Designing an antibody Fv against an HMA domain-containing protein

The target is an HMA domain-containing protein from Mycoplasmatota.

Target sequence: MSTVYLRCKGIYPAGCVTAIEHVLYRQGITHFEYDVANKHAKVVFDENIVTVDQMLKKIREIGYDAEVAGLDEKDEW

Starting Fv, numbered sequentially along each chain: VH: QVQLQQSGAELVKPGASVKLSCKASGYDITSGIIQWVKQRPGQGLEWIGEIVPALDLTNYNQKFKGKATLTVDTSSSTAYMQLSSLTSEDSAVYYCANVSPDTIYWGQGTTLTVSS VL: DVVMTQTPLSLPVSLGDQASISCRSSQSVEDSNGDTYLHWYLQKPGQSPKLLIYKVSNRFSGVPDRFSGSGSGTDFTLKISRVEAEDLGVYFCSQVLEFPVTFGGGTKLEIK

The two are predicted to dock like this:
């Protein structure tokens, strides 16, 4: 099991968190949790089922944009 | 060429319903978010809500819950907005807009006139 | 809802003048990354709105450099350095950080 932190970006962030939750569960992630205070999404996943690159690609394919949150990713090293 | 082609002007009676259409061409409708906006003279722009076609997920402005219903038919690349229980306050130009990661593009608008 | 307040409601100008339009939000529209989700649109007579400036100060593709946006916190400004006839119309600011998406009341740029 791996963990990644994602944050919404682009020109239209409204509704992005809800949309990425829906699309990521369809891709087979294990857990999704949004941190309101830090404005990022915690995603728990199995790398044998889905990769971060596949997550980001699918998010763009549905009309949103996201990136790996560098600070929170660094904190997990 | 990316286009949103909206249905033609409508003249309807109070109490009726109407279904406005927004057809996407030049791109896959599932690759963006379709928003709907109302514009009345002197009232500015009001966001009605949106649909995420890839997820069939809707988000409504609370003001328009019960008034507007957003749907999409991905096979025809067409988004729809149904307005119910029409009153004169619903007379406006209605826009659809496509939002994608890099752009926001608006249709040409549909004029709705509610008149007895 | 985030209330967007524009001033002035009408801005009469002569061609070649500088124009300045103000937009104030009832709360910050900045996300945790420091991005501020305040956009400007131009609606020319008889047309739909077109994206002009996104995230305060970024000109959208094809927008002339005489348009500039600035601001922070809750106060934002759109400037046109030398108004041309094609710039006439109604300008709207909009926030897109939170639902419902909201718009300013509009500023009509028109010839004196």
């Amino acid at each position: 099991m791996s963990t990644v932190y994602l944050r919404c970006k682009g020109i239209y962030p409204a509704g992005c968190v809800t949309a990425i939750e829906h699309v990521l569960y369809r891709q087979g992630i294990t857990h999704f949790e949004y941190d309101v205070a830090n404005k990022h999404a915690k995603v728990v996943f199995d790398e044998n089922i889905v990769t971060v690159d596949q997550m980001l690609k699918k998010i763009r394919e549905i009309g949103y944009d996201a990136e790996v949150a560098g600070l929170d990713e660094k904190d997990e090293w | 060429q990316v286009q949103l082609q909206q249905s033609g002007a409508e003249l309807v009676k109070p109490g009726a319903s109407v279904k406005l259409s927004c057809k996407a061409s030049g791109y896959d409708i599932t690759s963006g978010i379709i928003q709907w906006v109302k514009q009345r003279p002197g009232q500015g722009l009001e966001w009605i809500g949106e649909i995420v076609p890839a997820l069939d997920l809707t988000n409504y402005n609370q003001k328009f819950k019960g008034k507007a219903t957003l749907t999409v038919d991905t096979s025809s690349s067409t988004a729809y907005m149904q307005l119910s229980s029409l009153t004169s306050e619903d007379s406006a130009v209605y826009y659809c807009a496509n939002v994608s990661p890099d752009t926001i593009y608006w249709g040409q608008g549909t004029t709705l006139t509610v008149s007895s | 809802d985030v209330v967007m307040t524009q001033t002035p409601l009408s801005l009469p100008v002569s061609l070649g003048d500088q124009a300045s339009i103000s937009c104030r939000s009832s709360q910050s529209v900045e996300d945790s990354n420091g991005d501020t989700y305040l956009h400007w649109y131009l609606q020319k007579p008889g047309q739909s709105p077109k994206l002009l400036i996104y995230k305060v100060s970024n000109r959208f593709s094809g927008v002339p450099d005489r348009f500039s946006g600035s601001g922070s916190g809750t106060d934002f400004t759109l400037k046109i350095s030398r108004v041309e006839a094609e710039d006439l119309g109604v300008y709207f600011c909009s926030q897109v950080l939170e639902f419902p998406v909201t718009f300013g009341g509009g500023t009509k740029l028109e010839i004196k």

All structures and binding outcomes here are computed predictions, with no affinity measurements behind them.

The first variant substitutes H to R at light-chain position 39, where histidine lies against target I11 and hydrogen-bonds to its backbone. Predicted binding is reduced. Arginine keeps the bond but loses the packing, which suggests that the compact ring fits better.

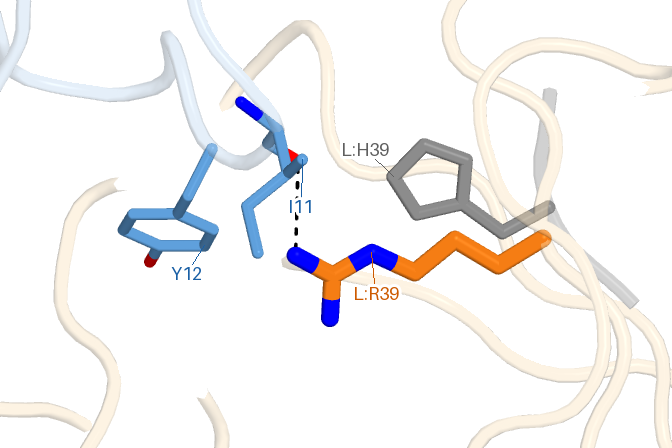
H to R at light-chain position 39 beside target I11 and Y12, with the old side chain gray, the new one orange and target residues blue. Here and below, any dashes link polar atoms that lie close in one sampled model; only those that persist from model to model count as bonds in the text.

Next comes Y to N at light-chain position 54, a framework site touching target I11. Predicted binding is essentially unchanged, and the starting design is retained. Asparagine still reaches I11, and light-chain K55 gains a bond to the backbone of target G10, so the aromatic ring appears dispensable.

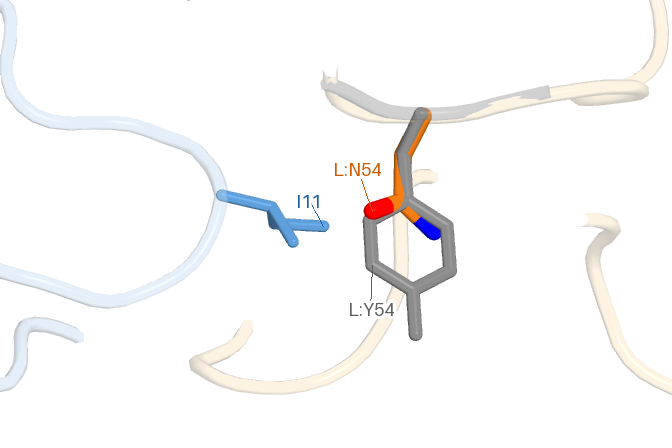
Y to N at light-chain position 54, beside target I11.

Two heavy-chain substitutions follow, L to E at position 55 and S to Q at position 100. The leucine covers target A19, H22, V23, R26 and I62, while the serine only grazes I11 and G63. This variant is predicted to bind more weakly. Glutamine remains peripheral, and glutamate forms a salt bridge with R26 but gives up A19 and H22. A charge may be poor compensation for nonpolar coverage of these helices.

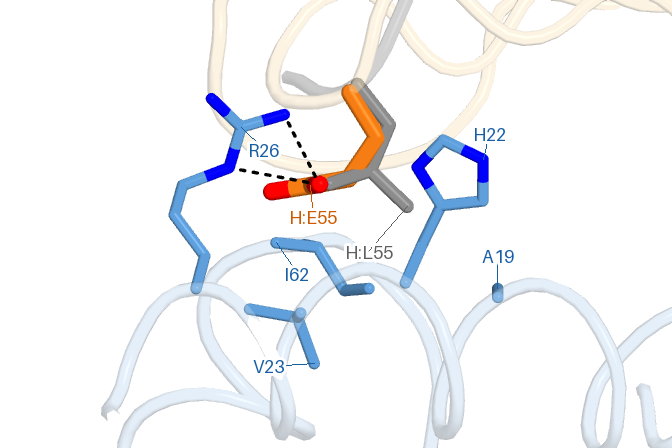
L to E at heavy-chain position 55, with target A19, H22, V23, R26 and I62.

The next variant pairs I to R at heavy-chain position 33 with V to S at light-chain position 96. The isoleucine contacts target Y12, G63 and Y64; the valine touches Y12 and shares a backbone hydrogen bond with A14. Predicted binding improves, making this the best design so far. Arginine bonds to target Y64 and the backbones of Y12 and G63, and serine adds a bond to the I11 backbone. These gains plausibly outweigh the bonds to Y12 lost by heavy-chain Q35 and E50, though neither substitution can be credited alone.

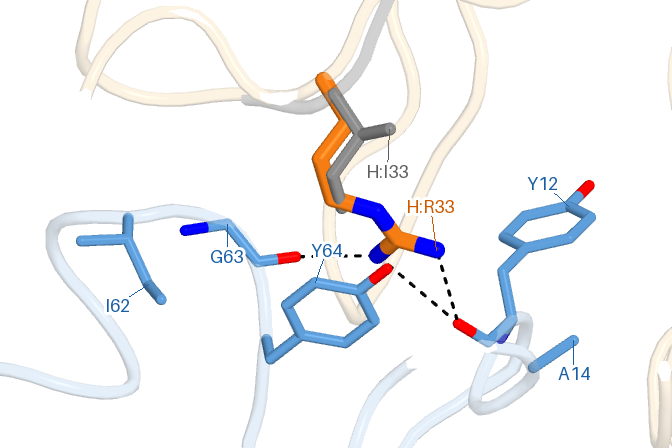
I to R at heavy-chain position 33, with target Y12, G63 and Y64.

On this new background, the light chain receives E to D at position 30, which skims target K39, and Y to N at position 54, against target I11. The pair is predicted to bind more weakly. Aspartate makes no lasting contact, and asparagine keeps I11 while light-chain Y37 loses it. Since the asparagine was tolerated earlier, the cost may come from the aspartate or the changed background.

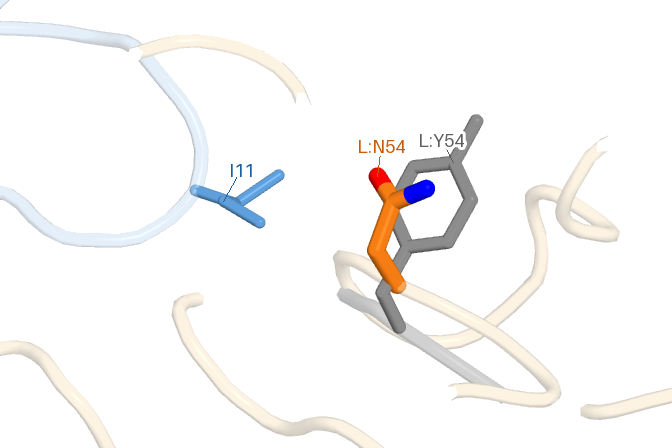
Y to N at light-chain position 54, next to target I11.

Another light-chain pair is Y to P at position 54 and S to N at position 96. The tyrosine rests on target I11, and the serine touches Y12 and bonds to the I11 and A14 backbones. Predicted binding is reduced. Proline still meets I11, while asparagine trades the I11 bond for a second bond to A14. These contacts do not clearly explain the loss.

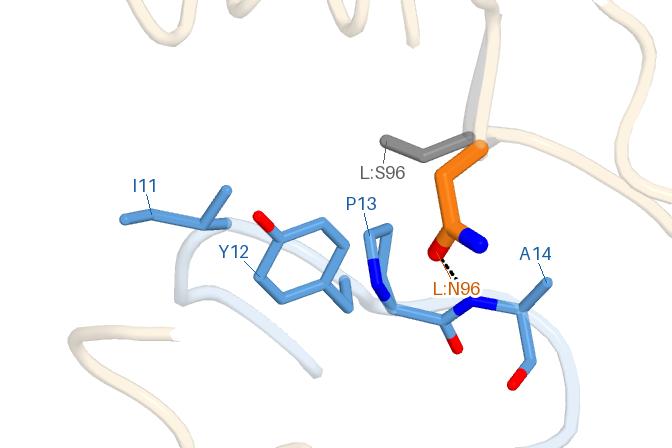
S to N at light-chain position 96, with target I11, Y12, P13 and A14.

S to N at light-chain position 96 is then made alone, replacing the same serine beside target I11, Y12 and A14. This variant is predicted to bind more tightly and becomes the best design so far. Asparagine again bonds twice to the A14 backbone, and light-chain H39 gains contact with Y12. The longer amide seems well matched to this target loop. The previous loss now points to proline, which may strain the framework.

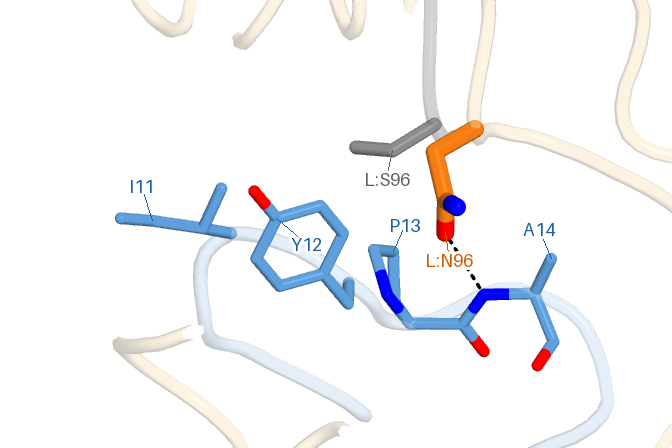
S to N at light-chain position 96, beside target residues I11 through A14.

With heavy-chain R33 and light-chain N96 carried forward, the next substitution is L to A at heavy-chain position 57, where leucine leans on target A19 and H22. Predicted binding falls sharply. Alanine holds neither residue, and heavy-chain L55 also loses target R26. The two leucines probably support each other against the helix.

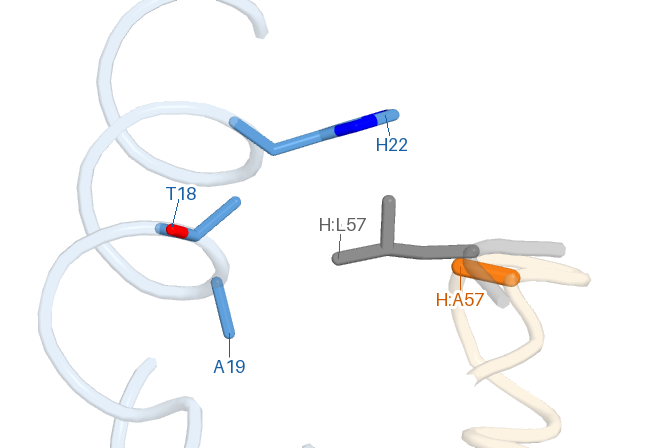
L to A at heavy-chain position 57, with target T18, A19 and H22.

D to L at heavy-chain position 102 is combined with N to V at light-chain position 96. The aspartate brushes target G10, I11 and R60, and the asparagine holds A14 through two bonds. The variant is predicted to bind much more weakly. Leucine hardly reaches I11, valine keeps only the backbone-to-backbone bond with A14, and light-chain H39 and Y41 lose target Y12. Lost polar contacts are a plausible cause, but either substitution could contribute.

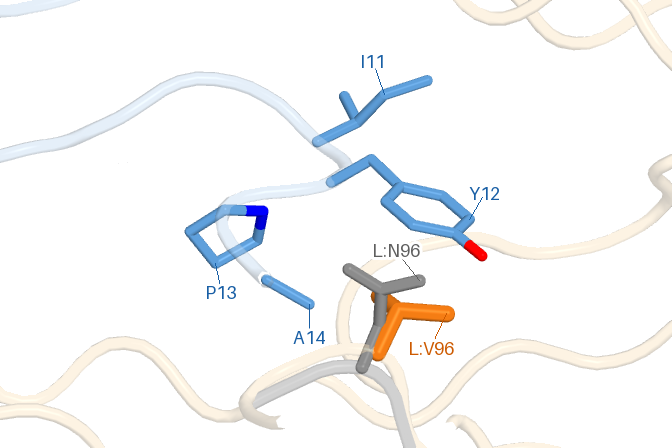
N to V at light-chain position 96, with target I11, Y12, P13 and A14.

The heavy chain next takes L to V at position 55 and L to D at position 57, replacing leucines that together cover target A19, H22, V23, R26 and I62. Predicted binding is greatly reduced. Valine retains V23 and R26, and aspartate hydrogen-bonds to H22, but neither reaches A19 or I62. Once more, these helices seem to prefer sizeable nonpolar side chains.

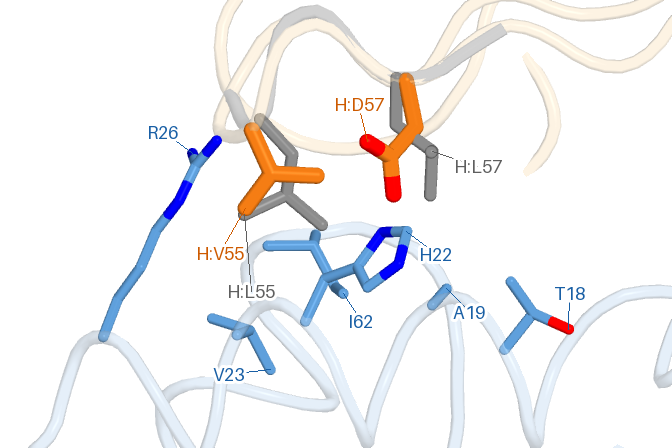
L to V at heavy-chain position 55 and L to D at position 57, with target A19, H22, V23, R26 and I62.

In the light chain, H to W at position 39 accompanies L to V at position 97. The histidine contacts target I11 and Y12, whereas the leucine only grazes A14. Much weaker binding is predicted. Valine stays marginal, and tryptophan keeps the histidine's contacts and adds P13. However, light-chain Y37 loses I11 and light-chain Y41 loses its bond to Y12, suggesting that the larger ring crowds its neighbors.

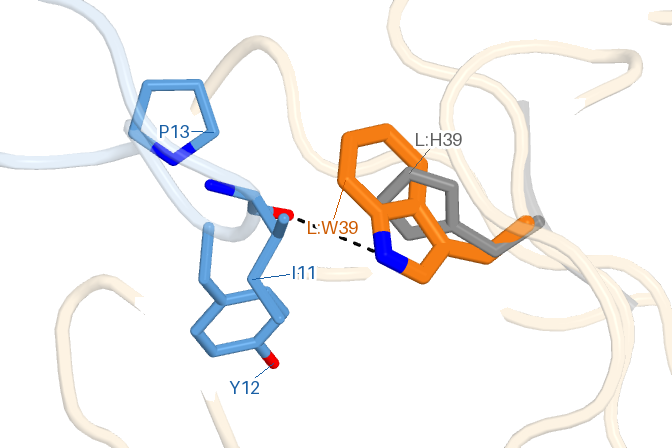
H to W at light-chain position 39, with target I11, Y12 and P13.

The following variant carries R to L at heavy-chain position 33 and N to S at light-chain position 96. The arginine bonds to target Y12, G63 and Y64, and the asparagine to A14. Predicted binding drops steeply. Leucine touches Y12 and Y64 without hydrogen bonds, and serine exchanges one A14 bond for one to I11. Serine has already fared less well than asparagine here, and losing the arginine's bonds probably adds to the cost.

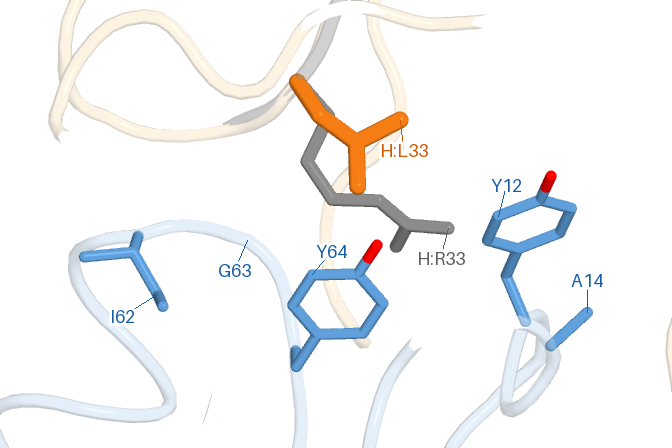
R to L at heavy-chain position 33, with target Y12, G63 and Y64.

E to S at heavy-chain position 50, which bonds to target Y64, comes with S to G at light-chain position 32, which touches target K39. Predicted binding is about the same, and neither is kept. Both new residues lack steady target contacts, and heavy-chain R33 loses its bond to Y64, so these interactions appear to contribute little.

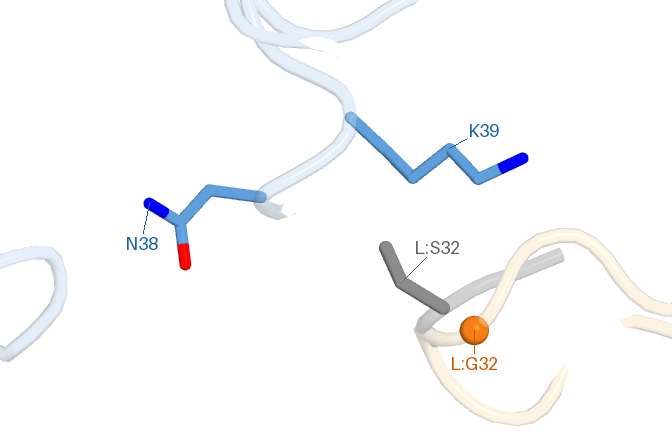
S to G at light-chain position 32, near target N38 and K39.

N to T at light-chain position 33 changes a residue lying against target R7. Predicted binding holds level, and asparagine stays. Threonine makes the same contact, so either small polar side chain seems adequate.

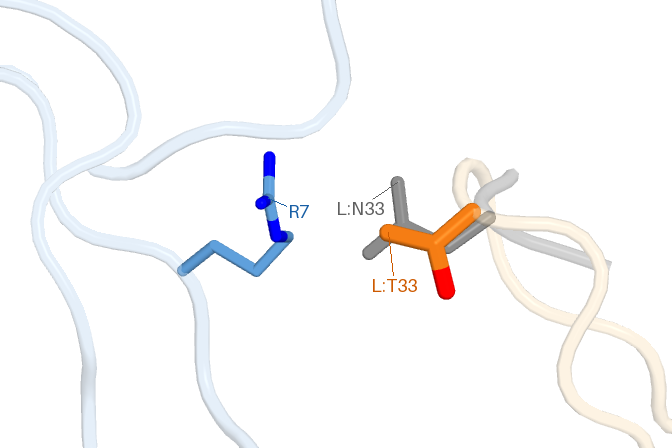
N to T at light-chain position 33, beside target R7.

Next, I to V at heavy-chain position 104, against target Y12, joins S to N at light-chain position 32, against target K39. The variant is predicted to bind more weakly. Both contacts persist and asparagine adds a bond to the target N38 backbone, but heavy-chain V52 loses target I62 and light-chain Y37 loses target I11. The contacts leave the cause uncertain.

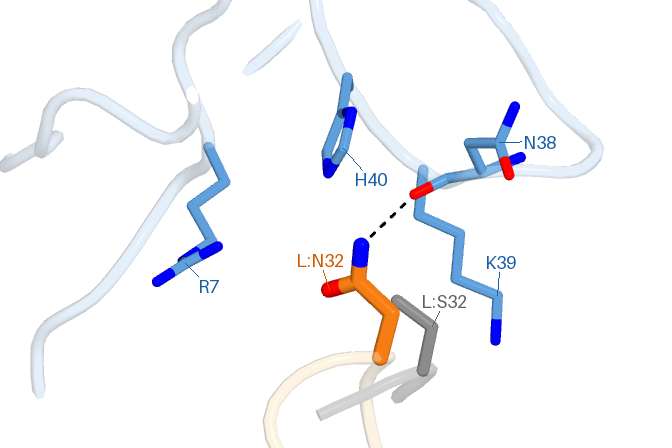
S to N at light-chain position 32, with target R7, N38, K39 and H40.

Y to D at light-chain position 54 replaces the ring beside target I11 with an acid. Predicted binding is essentially unchanged, and tyrosine is retained. Aspartate still touches I11, again suggesting a tolerant site. The two packing contacts lost in the preceding variant also disappear here, so they are unlikely to explain that result alone.

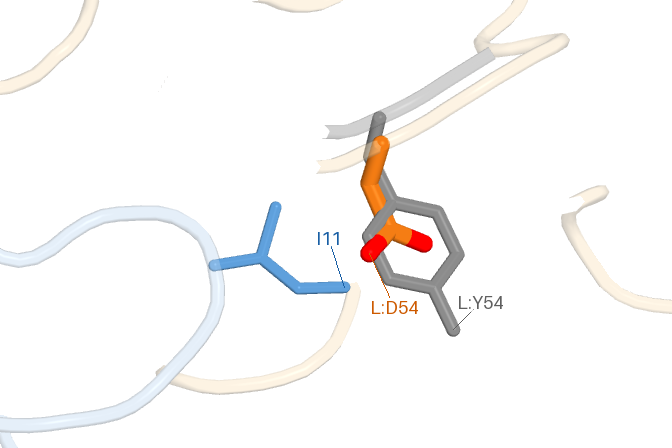
Y to D at light-chain position 54, beside target I11.

I to F at heavy-chain position 104 enlarges a side chain that sits against target Y12. Predicted binding is strongly reduced. Phenylalanine scarcely contacts Y12, and heavy-chain P101 loses its backbone bond to target I11. The rigid ring probably fits poorly and shifts the surrounding loop.

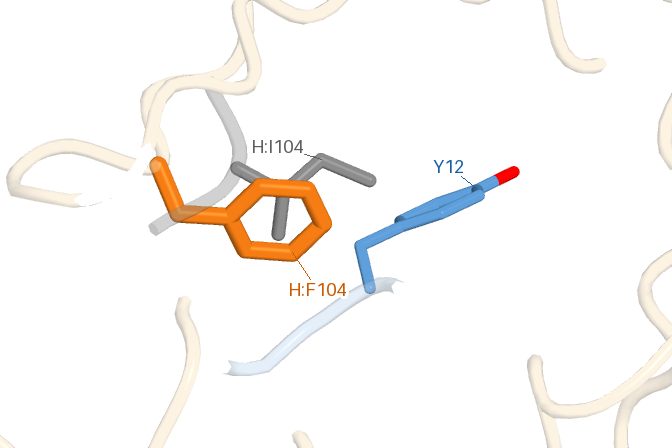
I to F at heavy-chain position 104, beside target Y12.

The best design overall carries I to R at heavy-chain position 33 and V to N at light-chain position 96. It is predicted to bind more tightly than the starting design, and its interface is modelled with confidence.

Final sequence: VH: QVQLQQSGAELVKPGASVKLSCKASGYDITSGRIQWVKQRPGQGLEWIGEIVPALDLTNYNQKFKGKATLTVDTSSSTAYMQLSSLTSEDSAVYYCANVSPDTIYWGQGTTLTVSS VL: DVVMTQTPLSLPVSLGDQASISCRSSQSVEDSNGDTYLHWYLQKPGQSPKLLIYKVSNRFSGVPDRFSGSGSGTDFTLKISRVEAEDLGVYFCSQNLEFPVTFGGGTKLEIK

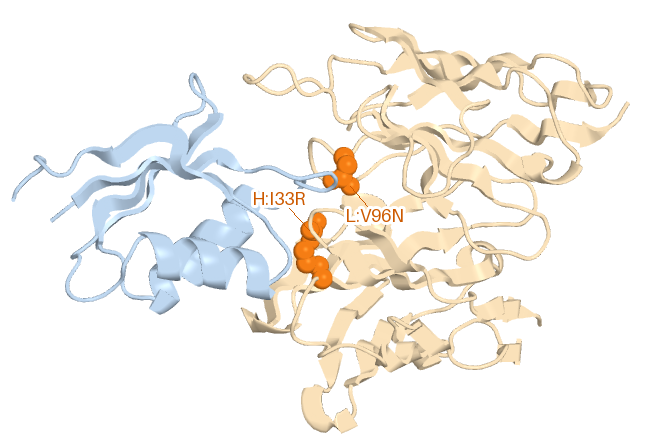
The final complex, with the target pale blue, the binder pale orange and side chains that differ from the start as orange spheres.

The predictions favor a binder that offers hydrogen bonds to the target's loop backbones, around I11 to A14 and at G63, and nonpolar packing to its helices. The loops are best served by arginine at heavy-chain position 33, asparagine at light-chain position 96 and histidine at light-chain position 39, with isoleucine at heavy-chain position 104 against target Y12. The helical surface around target A19, H22, V23 and I62 favors leucines at heavy-chain positions 55 and 57.

Light-chain positions 33 and 54 allow more freedom, although proline at 54 is disfavored. The predictions also argue against shortening the two leucines or making them acidic, and against bulkier residues at light-chain position 39 or heavy-chain position 104, even when the substitution adds a contact.